Antibody variants against a PilZ domain-containing protein

The target is a PilZ domain-containing protein from Gammaproteobacteria: MNEQRKHPRTELALEVKISHQAMASVVLLTRDISESGVFVVTDGTVLPSVGSVVEGQVQGEMEDPPLVRMEVVRVEPDGVGLRFLTDD

The starting antibody Fv, with its heavy and light chains each numbered sequentially, is: VH: EVQLVQSGAEVKKPGSSVKVSCKASGGTFTNHRYSWVRQAPGQGLEWMGVINPRSGSTNYAQKFQGRVTITADESTSTAYMELSSLRSEDTAVYYCARLGPLLNAIIYWGQGTLVTVSS VL: NFMLTQPHSVSESPGKTVTISCTRSSGSIGSFSVQWYQQRPGSAPTTVIYETNMRPSGVPDRFSGSIDSSSNSASLTISGLKTEDEADYYCQSDDSKLRSKVFGGGTKLTVL

A model of the two together, with the target as the first chain:
Amino acid sequence: MNEQRKHPRTELALEVKISHQAMASVVLLTRDISESGVFVVTDGTVLPSVGSVVEGQVQGEMEDPPLVRMEVVRVEPDGVGLRFLTDD
Amino acid sequence: EVQLVQSGAEVKKPGSSVKVSCKASGGTFTNHRYSWVRQAPGQGLEWMGVINPRSGSTNYAQKFQGRVTITADESTSTAYMELSSLRSEDTAVYYCARLGPLLNAIIYWGQGTLVTVSS
Amino acid sequence: NFMLTQPHSVSESPGKTVTISCTRSSGSIGSFSVQWYQQRPGSAPTTVIYETNMRPSGVPDRFSGSIDSSSNSASLTISGLKTEDEADYYCQSDDSKLRSKVFGGGTKLTVL
Repeated sequence: MNEQRKHPRTELALEVKISHQAMASVVLLTRDISESGVFVVTDGTVLPSVGSVVEGQVQGEMEDPPLVRMEVVRVEPDGVGLRFLTDD
Repeated sequence: EVQLVQSGAEVKKPGSSVKVSCKASGGTFTNHRYSWVRQAPGQGLEWMGVINPRSGSTNYAQKFQGRVTITADESTSTAYMELSSLRSEDTAVYYCARLGPLLNAIIYWGQGTLVTVSS
Repeated sequence: NFMLTQPHSVSESPGKTVTISCTRSSGSIGSFSVQWYQQRPGSAPTTVIYETNMRPSGVPDRFSGSIDSSSNSASLTISGLKTEDEADYYCQSDDSKLRSKVFGGGTKLTVL
């Protein structure tokens, strides 16, 4: 019950710059984050469709944040679920 | 199934160097930064440094500055830690650790590598 | 630059609840995330709490983390205590000035 994070967390509301060749980069807030993925609030911003790979980079004070490759796995009215890619 | 598999135990003489490897699987290697943490016998955890494999950028704890070198090889998904000018007080278990992709937090740990420095 | 202070040991009976404190000596505990690591004897540490209150996959929900701003401390709470929870527990937070990670001294949890 409480161990699954299904709603936004203020302490985990990170600004993430999302980029993809088919769109201008946009900074979105995370609603929730886990070890395998993240949900970002889009508020009307259109991200690429399910199956597309985007890059995300945390904004702010993190030292040398990686460019994180993620797959769009779910689109909802208020946001998009992204899964961190695995090397295969 | 995230795995960080480290190289085997080593016995070293004072003044020599040791290089420990950490092979990562279960993710995209360059989505993560990697830290090294050590633990002397009967003691607590001590942070040594971190690397961003894509950029090659590192940051080291001041205590180890000048003696530690952390590197990464994208082609083998492997991080390395080399500690030079070894002393008996460097006897410890050395852990690699993987940070979350969007986080500064350590999420996964390797099994540890015992390095014994004896004369 | 700062210290994280933990009790040296705590003990409690199976099925009960234990709380391990982690007090920051300077700067606000709430300004940086707190991690908790479990280390069973002879084993590597494992992360049981990250980002103050998040659990990695596979960590049971009886593990929880919290912050108390008034005492400038973080807490790890383990409910429904099991004998397998007997371990050393370390808290950790970041030092932004030194760009480093600071660990608490560790707490030995005994389940009896």

All structures and changes in binding described here are computed predictions, unconfirmed by measurement.

The first variant combines heavy Arg54Lys with light Thr52Asp. The arginine forms a salt bridge with target Glu55, while the threonine has no lasting target contact. Predicted affinity is higher, and this variant becomes the incumbent, the best design so far and the basis for further substitutions. Neither new residue holds a target contact, and both the salt bridge and a hydrogen bond from heavy Tyr108 to target Glu35 disappear, so the contacts do not explain the gain.

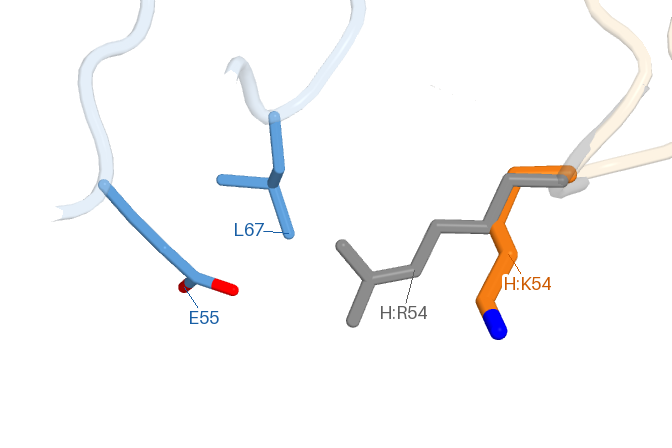
Heavy Arg54Lys is shown with target Glu55 and Leu67, the old side chain in gray, the new one in orange and the target residues in blue. Each close-up shows one of several predicted models, with close polar atoms joined by dashes; the discussion ignores those that don't recur across predictions.

Heavy Asn31Ile is paired with light Pro56Lys. The asparagine rests against target Val68 and hydrogen-bonds to the backbone of target Arg69; the proline grazes target Glu35. The variant is predicted to bind more weakly and is set aside. Isoleucine keeps the valine contact but cannot supply the hydrogen bond. The antibody shifts, gaining contacts with target Ser34 and Thr86 but losing hydrogen bonds to target Leu85 and Asp87. The missing amide may be responsible, although its effect is not isolated.

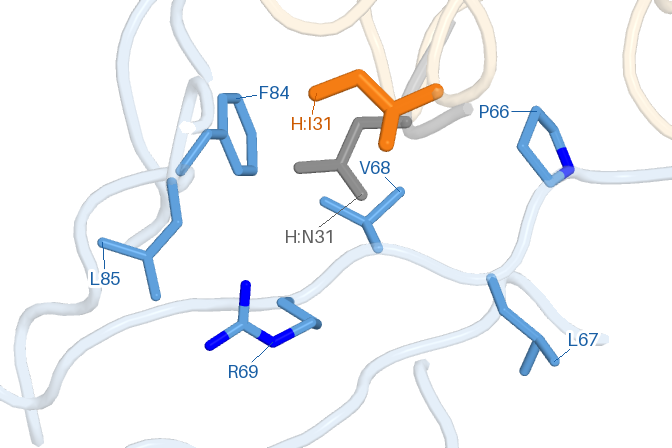
Heavy Asn31Ile is shown with target Val68, Arg69 and Leu85.

Heavy Arg33Tyr and light Met54Arg replace an arginine lying against target Met62 and Pro66 and a methionine that brushes target Ile33. Predicted affinity is far lower, and the incumbent stays. The complex cannot be modelled reliably, so its contacts are unknown. A rigid ring may be a poor replacement for the flexible, charged arginine, but either substitution could be at fault.

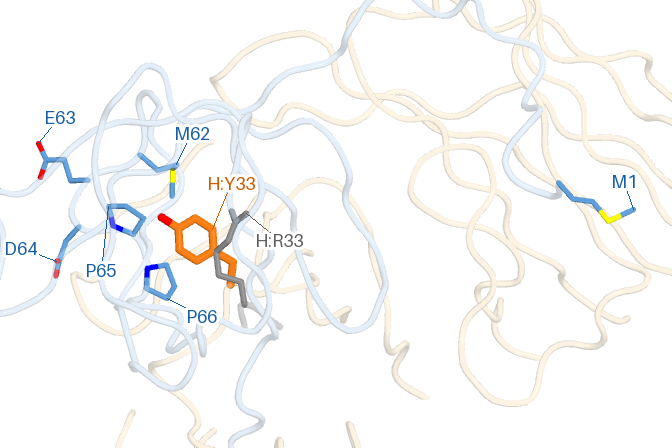
Heavy Arg33Tyr is shown with target Met62, Glu63 and Pro66.

Heavy Pro101Ala and Ile107Val both shrink residues in CDR-H3, the third binding loop of the heavy chain. The proline sits against target Val68 and Phe84, and the isoleucine just reaches target Glu35. Predicted binding is essentially unchanged, and neither substitution is kept. Alanine meets the same hydrophobic partners as proline, while valine makes no persistent contact. A small side chain seems sufficient at heavy position 101, even without the ring.

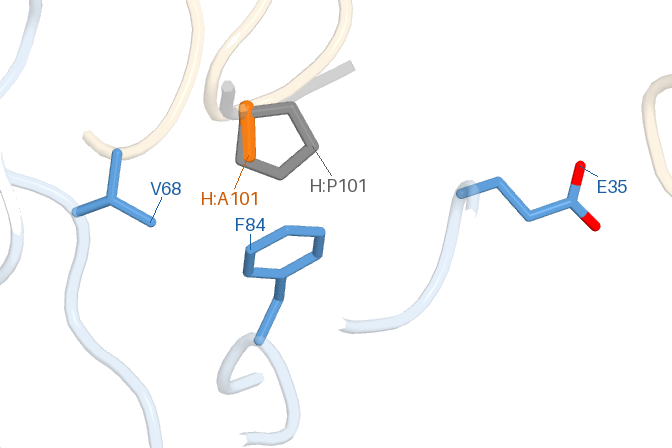
Heavy Pro101Ala is shown with target Glu35, Val68 and Phe84.

Heavy Val50Ile enlarges a CDR-H2 residue with no stable target contact, and heavy Asn104Ser shortens one that skims target Met62. The pair underperforms greatly in silico and is dropped. Contacts at both positions stay much the same, but the antibody moves and light Tyr50 loses its hydrogen bond to the backbone of target Glu35. One or both positions may help to support the binding loops.

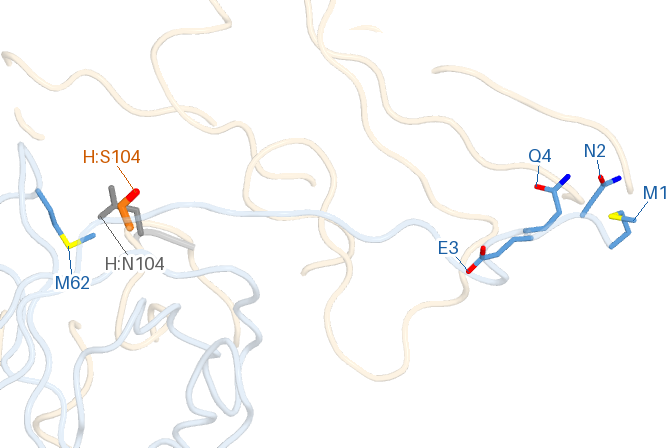
Heavy Asn104Ser is shown with target Met1, Gln4 and Met62.

Heavy Arg33Thr comes with light Ser31Lys. The arginine contacts target Met62 and Pro66, whereas the serine has no regular partner on the target. The combination is computed to be strongly unfavorable and is not retained. No dependable bound structure emerges. Threonine may be too short to cover the surface that arginine reaches, though the added lysine could also contribute.

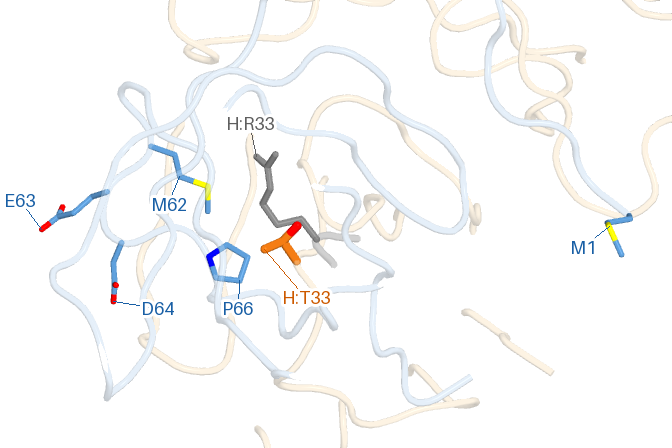
Heavy Arg33Thr is shown with target Met62, Glu63 and Pro66.

In CDR-L3, light Ser96Ala accompanies light Arg99Gln. The serine makes no sustained target contact, while the arginine lies along target Glu63 and forms a salt bridge with it. This variant is predicted to bind far more weakly, leaving the incumbent in place. Glutamine still touches the glutamate but without the salt bridge, and heavy Ser57 gains a hydrogen bond to target Asp64. Giving up both charge and bulk may be costly, but the alanine's share is unknown.

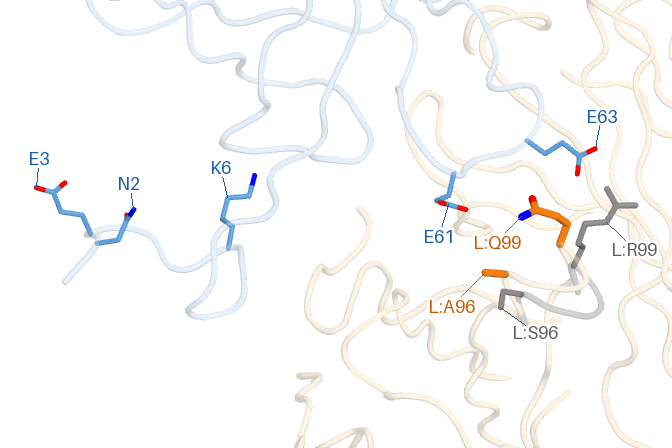
Light Arg99Gln and Ser96Ala are shown with target Glu3, Glu61 and Glu63.

Heavy Asn31Leu is combined with heavy Leu103Ile. The asparagine engages target Val68 and the Arg69 backbone, and the original leucine leans on target Ile33. Predicted affinity is much lower, and the pair is discarded. The antibody cannot be placed on the target with confidence. Removing the amide is again a plausible cause, as is moving the side-chain branch at heavy position 103 closer to the backbone.

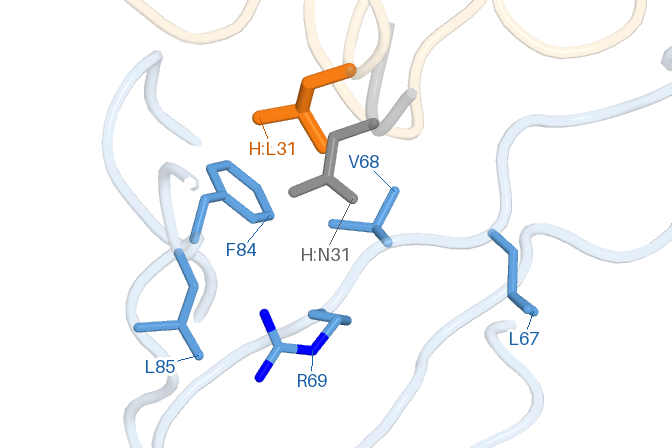
Heavy Asn31Leu is shown with target Val68, Arg69 and Phe84.

Heavy Ser55Arg and Pro101Met lengthen a serine that hydrogen-bonds to target Asp64 and the proline beside target Val68 and Phe84. The variant underperforms the incumbent by a wide margin in silico, and its binding geometry is unresolved. Arginine could in principle pair with aspartate, and methionine suits nonpolar surfaces, but either may be too long for its site.

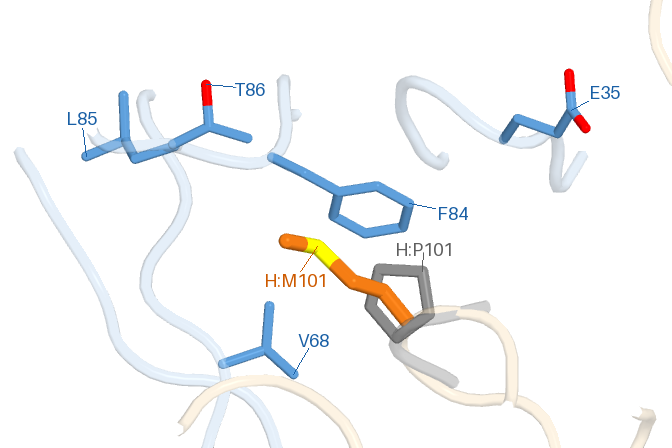
Heavy Pro101Met is shown with target Glu35, Val68 and Phe84.

Heavy Pro101Leu alone alters the same contact with target Val68 and Phe84. It is computed to be highly unfavorable and is rejected. No trustworthy complex is obtained, but here the effect belongs to a single substitution. Since the alanine variant is tolerated and the leucine and methionine variants are not, space at this position is probably tight.

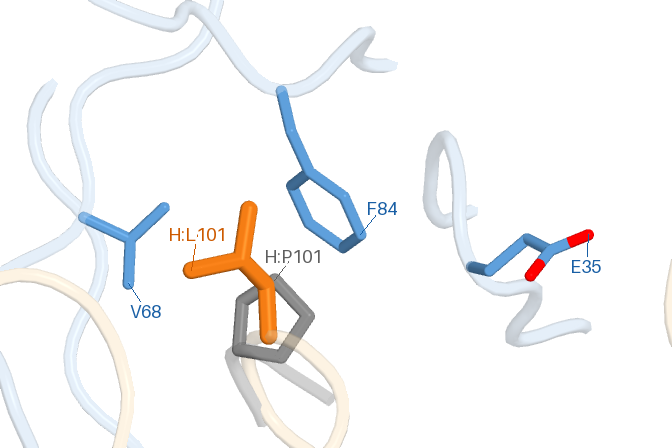
Heavy Pro101Leu is shown with target Glu35, Val68 and Phe84.

Heavy Arg33Leu, also made alone, replaces the side chain spanning target Met62 and Pro66. The variant is predicted to bind much more weakly, so the arginine stays. The model leaves the new contacts uncertain. Hydrophobic character is apparently not enough; arginine's reach and its positive charge near target Glu63 and Asp64 may both matter.

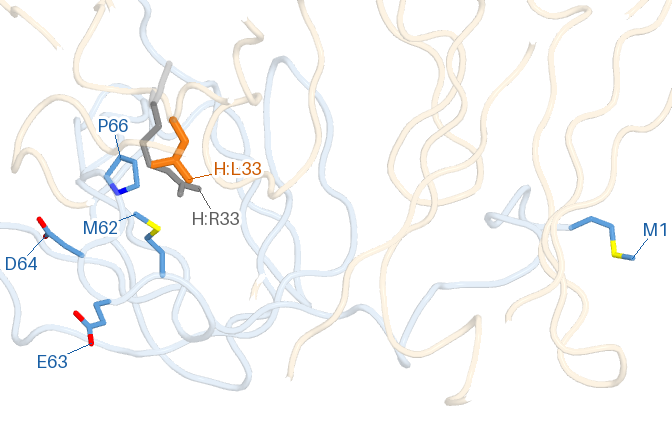
Heavy Arg33Leu is shown with target Met62, Glu63, Asp64 and Pro66.

Heavy Arg33Tyr is next joined by heavy Leu103Phe, putting rings where arginine meets target Met62 and Pro66 and leucine meets target Ile33. Predicted affinity is far lower than the incumbent's, and no credible bound arrangement is found. Losing the arginine could account for this by itself, so the result says little about phenylalanine.

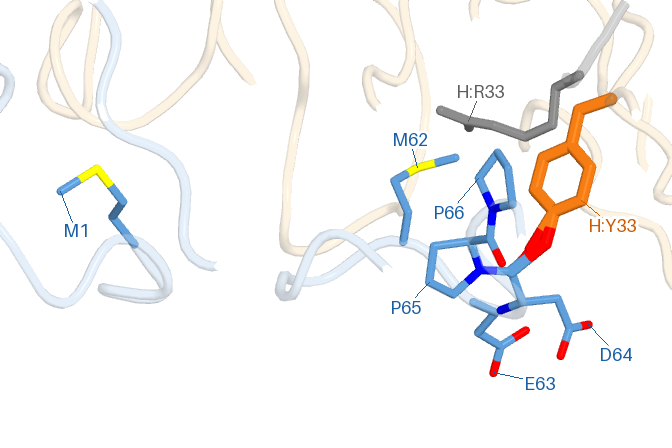
Heavy Arg33Tyr is shown with target Met62, Asp64 and Pro66.

Heavy Thr28Ile is made together with heavy Lys54Tyr. The threonine, in CDR-H1, hydrogen-bonds to target Asp87 and the backbone of target Leu85, while the lysine has no settled partner. The variant is predicted to bind far more tightly and becomes the incumbent. Isoleucine lies against target Leu85 and Thr86, and tyrosine covers target Pro66 and Leu67. As the antibody shifts, target Asp87 trades hydrogen bonds with heavy Gly27 and Phe29 for bonding to the heavy Gly26 backbone. Greater burial of nonpolar surface is a likely reason, though the credit cannot be divided between the substitutions.

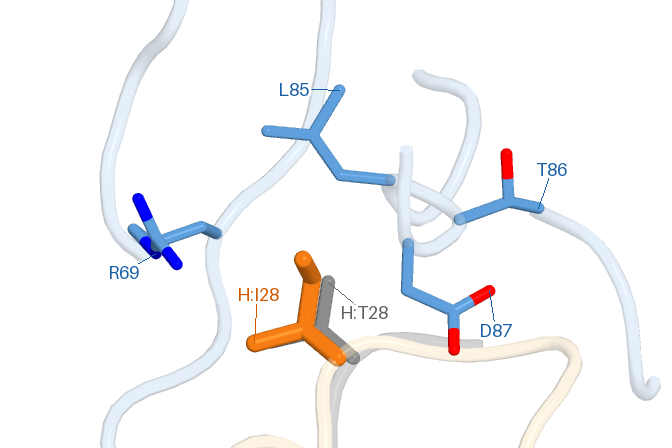
Heavy Thr28Ile is shown with target Leu85, Thr86 and Asp87.

Heavy Ala105Ser adds a hydroxyl to a CDR-H3 residue that has no consistent contact with the target. It is computed to be unfavorable, and alanine is kept. Serine finds no target partner either, so the contacts leave the decline unexplained.

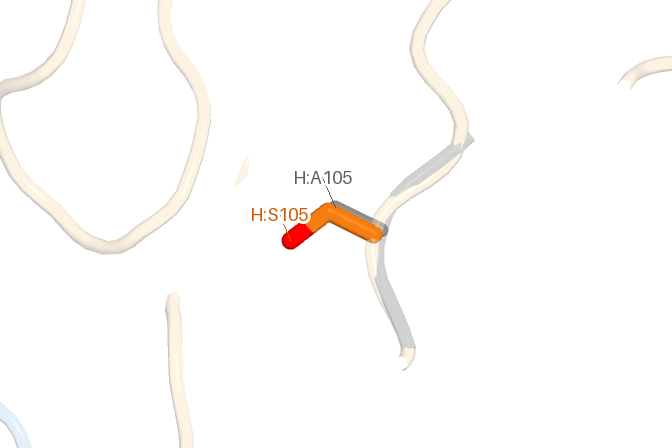
Heavy Ala105Ser is shown with no target residue near enough to draw.

Heavy Gly100His places a side chain in CDR-H3 where glycine makes no lasting target contact. It outperforms the incumbent in silico and is carried forward. Histidine hydrogen-bonds to the backbone of target Ser34 and nestles against target Glu35 and Phe84. Elsewhere, heavy Arg33 loses contacts with target Glu63 and Pro66, and light Tyr50 loses a hydrogen bond to target Glu35. A ring that offers both packing and hydrogen bonding appears to outweigh these losses.

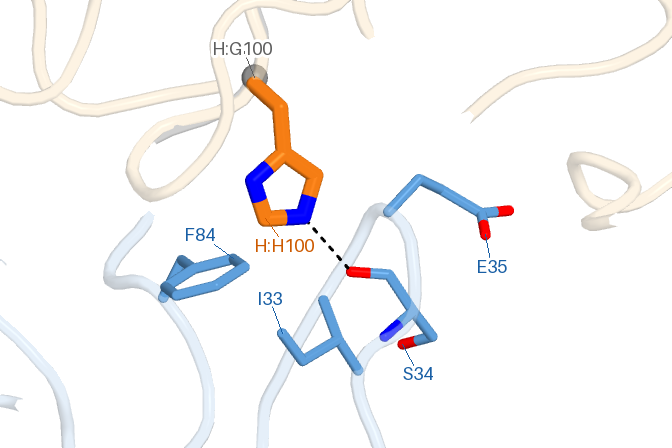
Heavy Gly100His is shown with target Ser34, Glu35 and Phe84.

Heavy Asn31Leu and light Ser31Lys are now combined. The asparagine still engages target Val68 and the Arg69 backbone, and the serine lightly touches target His7 and Arg9. Predicted affinity is much lower, and the incumbent stands. Leucine contacts target Arg69 without the hydrogen bond, and lysine has no stable partner. Heavy Ile28 also loses its backbone bond to target Leu85, and heavy Tyr54 parts from target Pro66. The asparagine may hold its neighbors in register, although a lysine near target Arg9 could also be repelled.

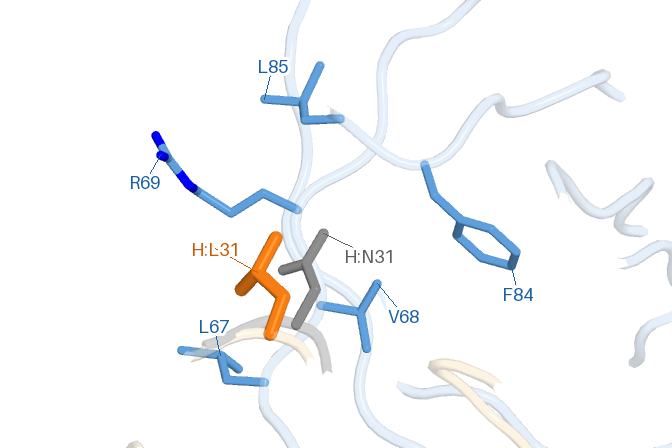
Heavy Asn31Leu is shown with target Val68, Arg69 and Leu85.

Heavy Gly27Asn and light Ser33Glu alter residues with only glancing contacts, the glycine with target Leu85, Thr86 and Asp87 and the serine with target Arg9. The pair is computed to be about neutral and is not adopted. Asparagine skims the same residues, glutamate grazes target Leu12, and heavy Gly26 gains a bond between its backbone and that of target Asp87. Both positions seem too peripheral for these substitutions to matter much.

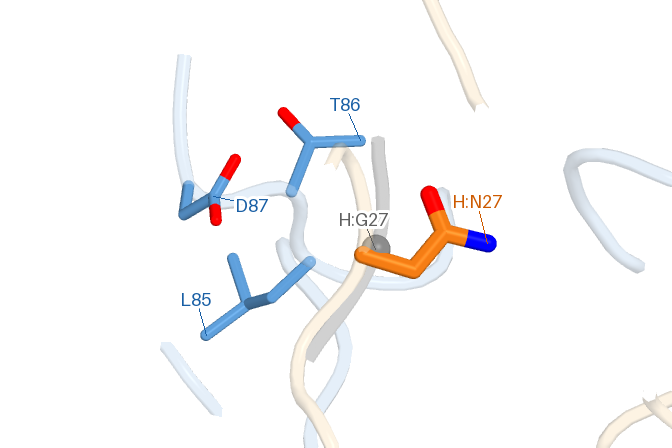
Heavy Gly27Asn is shown with target Leu85, Thr86 and Asp87.

Heavy Ile28Arg is paired with light Arg99Tyr. The isoleucine rests on target Leu85 and bonds to it backbone to backbone, while the light-chain arginine forms its salt bridge with target Glu63. Predicted affinity is about the same, so the incumbent remains. Heavy Arg28 preserves the leucine contacts and also lies against target Arg69, bringing like charges close. Tyrosine stays against the glutamate without a salt bridge. Packing by these large side chains may offset the poorer electrostatics, or the substitutions may have opposing effects.

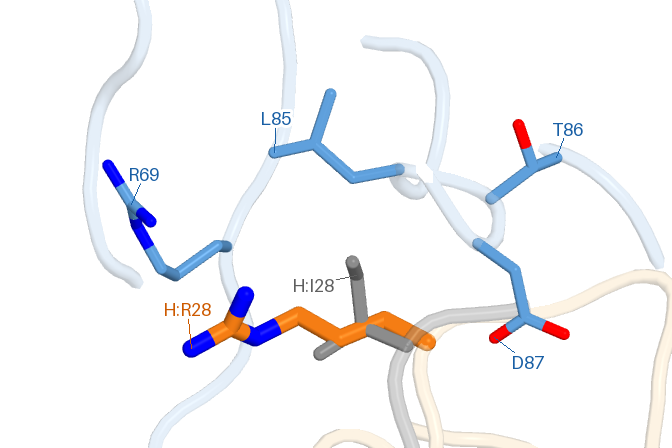
Heavy Ile28Arg is shown with target Arg69, Leu85 and Asp87.

The best design overall carries heavy Thr28Ile, Arg54Tyr (by way of lysine) and Gly100His, together with light Thr52Asp. It is predicted to bind far more tightly than the starting antibody.

Its sequence is: VH: EVQLVQSGAEVKKPGSSVKVSCKASGGIFTNHRYSWVRQAPGQGLEWMGVINPYSGSTNYAQKFQGRVTITADESTSTAYMELSSLRSEDTAVYYCARLHPLLNAIIYWGQGTLVTVSS VL: NFMLTQPHSVSESPGKTVTISCTRSSGSIGSFSVQWYQQRPGSAPTTVIYEDNMRPSGVPDRFSGSIDSSSNSASLTISGLKTEDEADYYCQSDDSKLRSKVFGGGTKLTVL

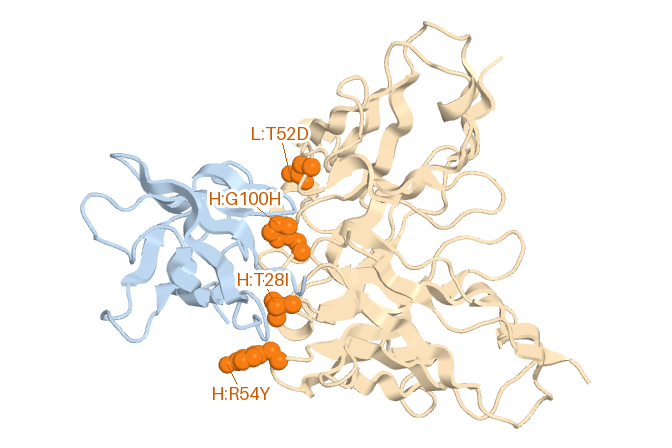
The whole final complex is shown with the target in pale blue, the antibody in pale orange and the side chains that differ from the start as orange spheres.

The predictions favor a CDR-H3 fitted closely to the target's hydrophobic strands. Heavy Leu102 lies against target Val38, Val58, Val68 and Phe84, and heavy Leu103 against target Ile33. Heavy position 101 suits a compact residue such as proline or alanine, whereas heavy position 100 has room for a histidine that bonds to the target backbone.

Around this core, they favor arginine at heavy position 33 and asparagine at heavy position 31, whose amide reaches the backbone of target Arg69. Heavy Ile28 and Tyr54, favored as a pair, add packing against target Leu85, Pro66 and Leu67. The target's acidic loop residues take polar partners: heavy Asn52 and Ser55 for Asp64, light Tyr50 and Ser57 for Glu35, and light Arg99 for Glu63, although tyrosine is tolerated there alongside heavy Arg28. Light Asp52 and the backbone of light Phe32 meet target Arg9.

The clearest things to avoid, on these predictions, are a bulky residue at heavy position 101 and the loss of heavy Arg33. Serine at heavy position 105 carries a smaller penalty. Aliphatic replacements for heavy Asn31, glutamine at light position 99, and heavy Val50Ile with Asn104Ser also appear unfavorable, though that evidence comes only from paired substitutions.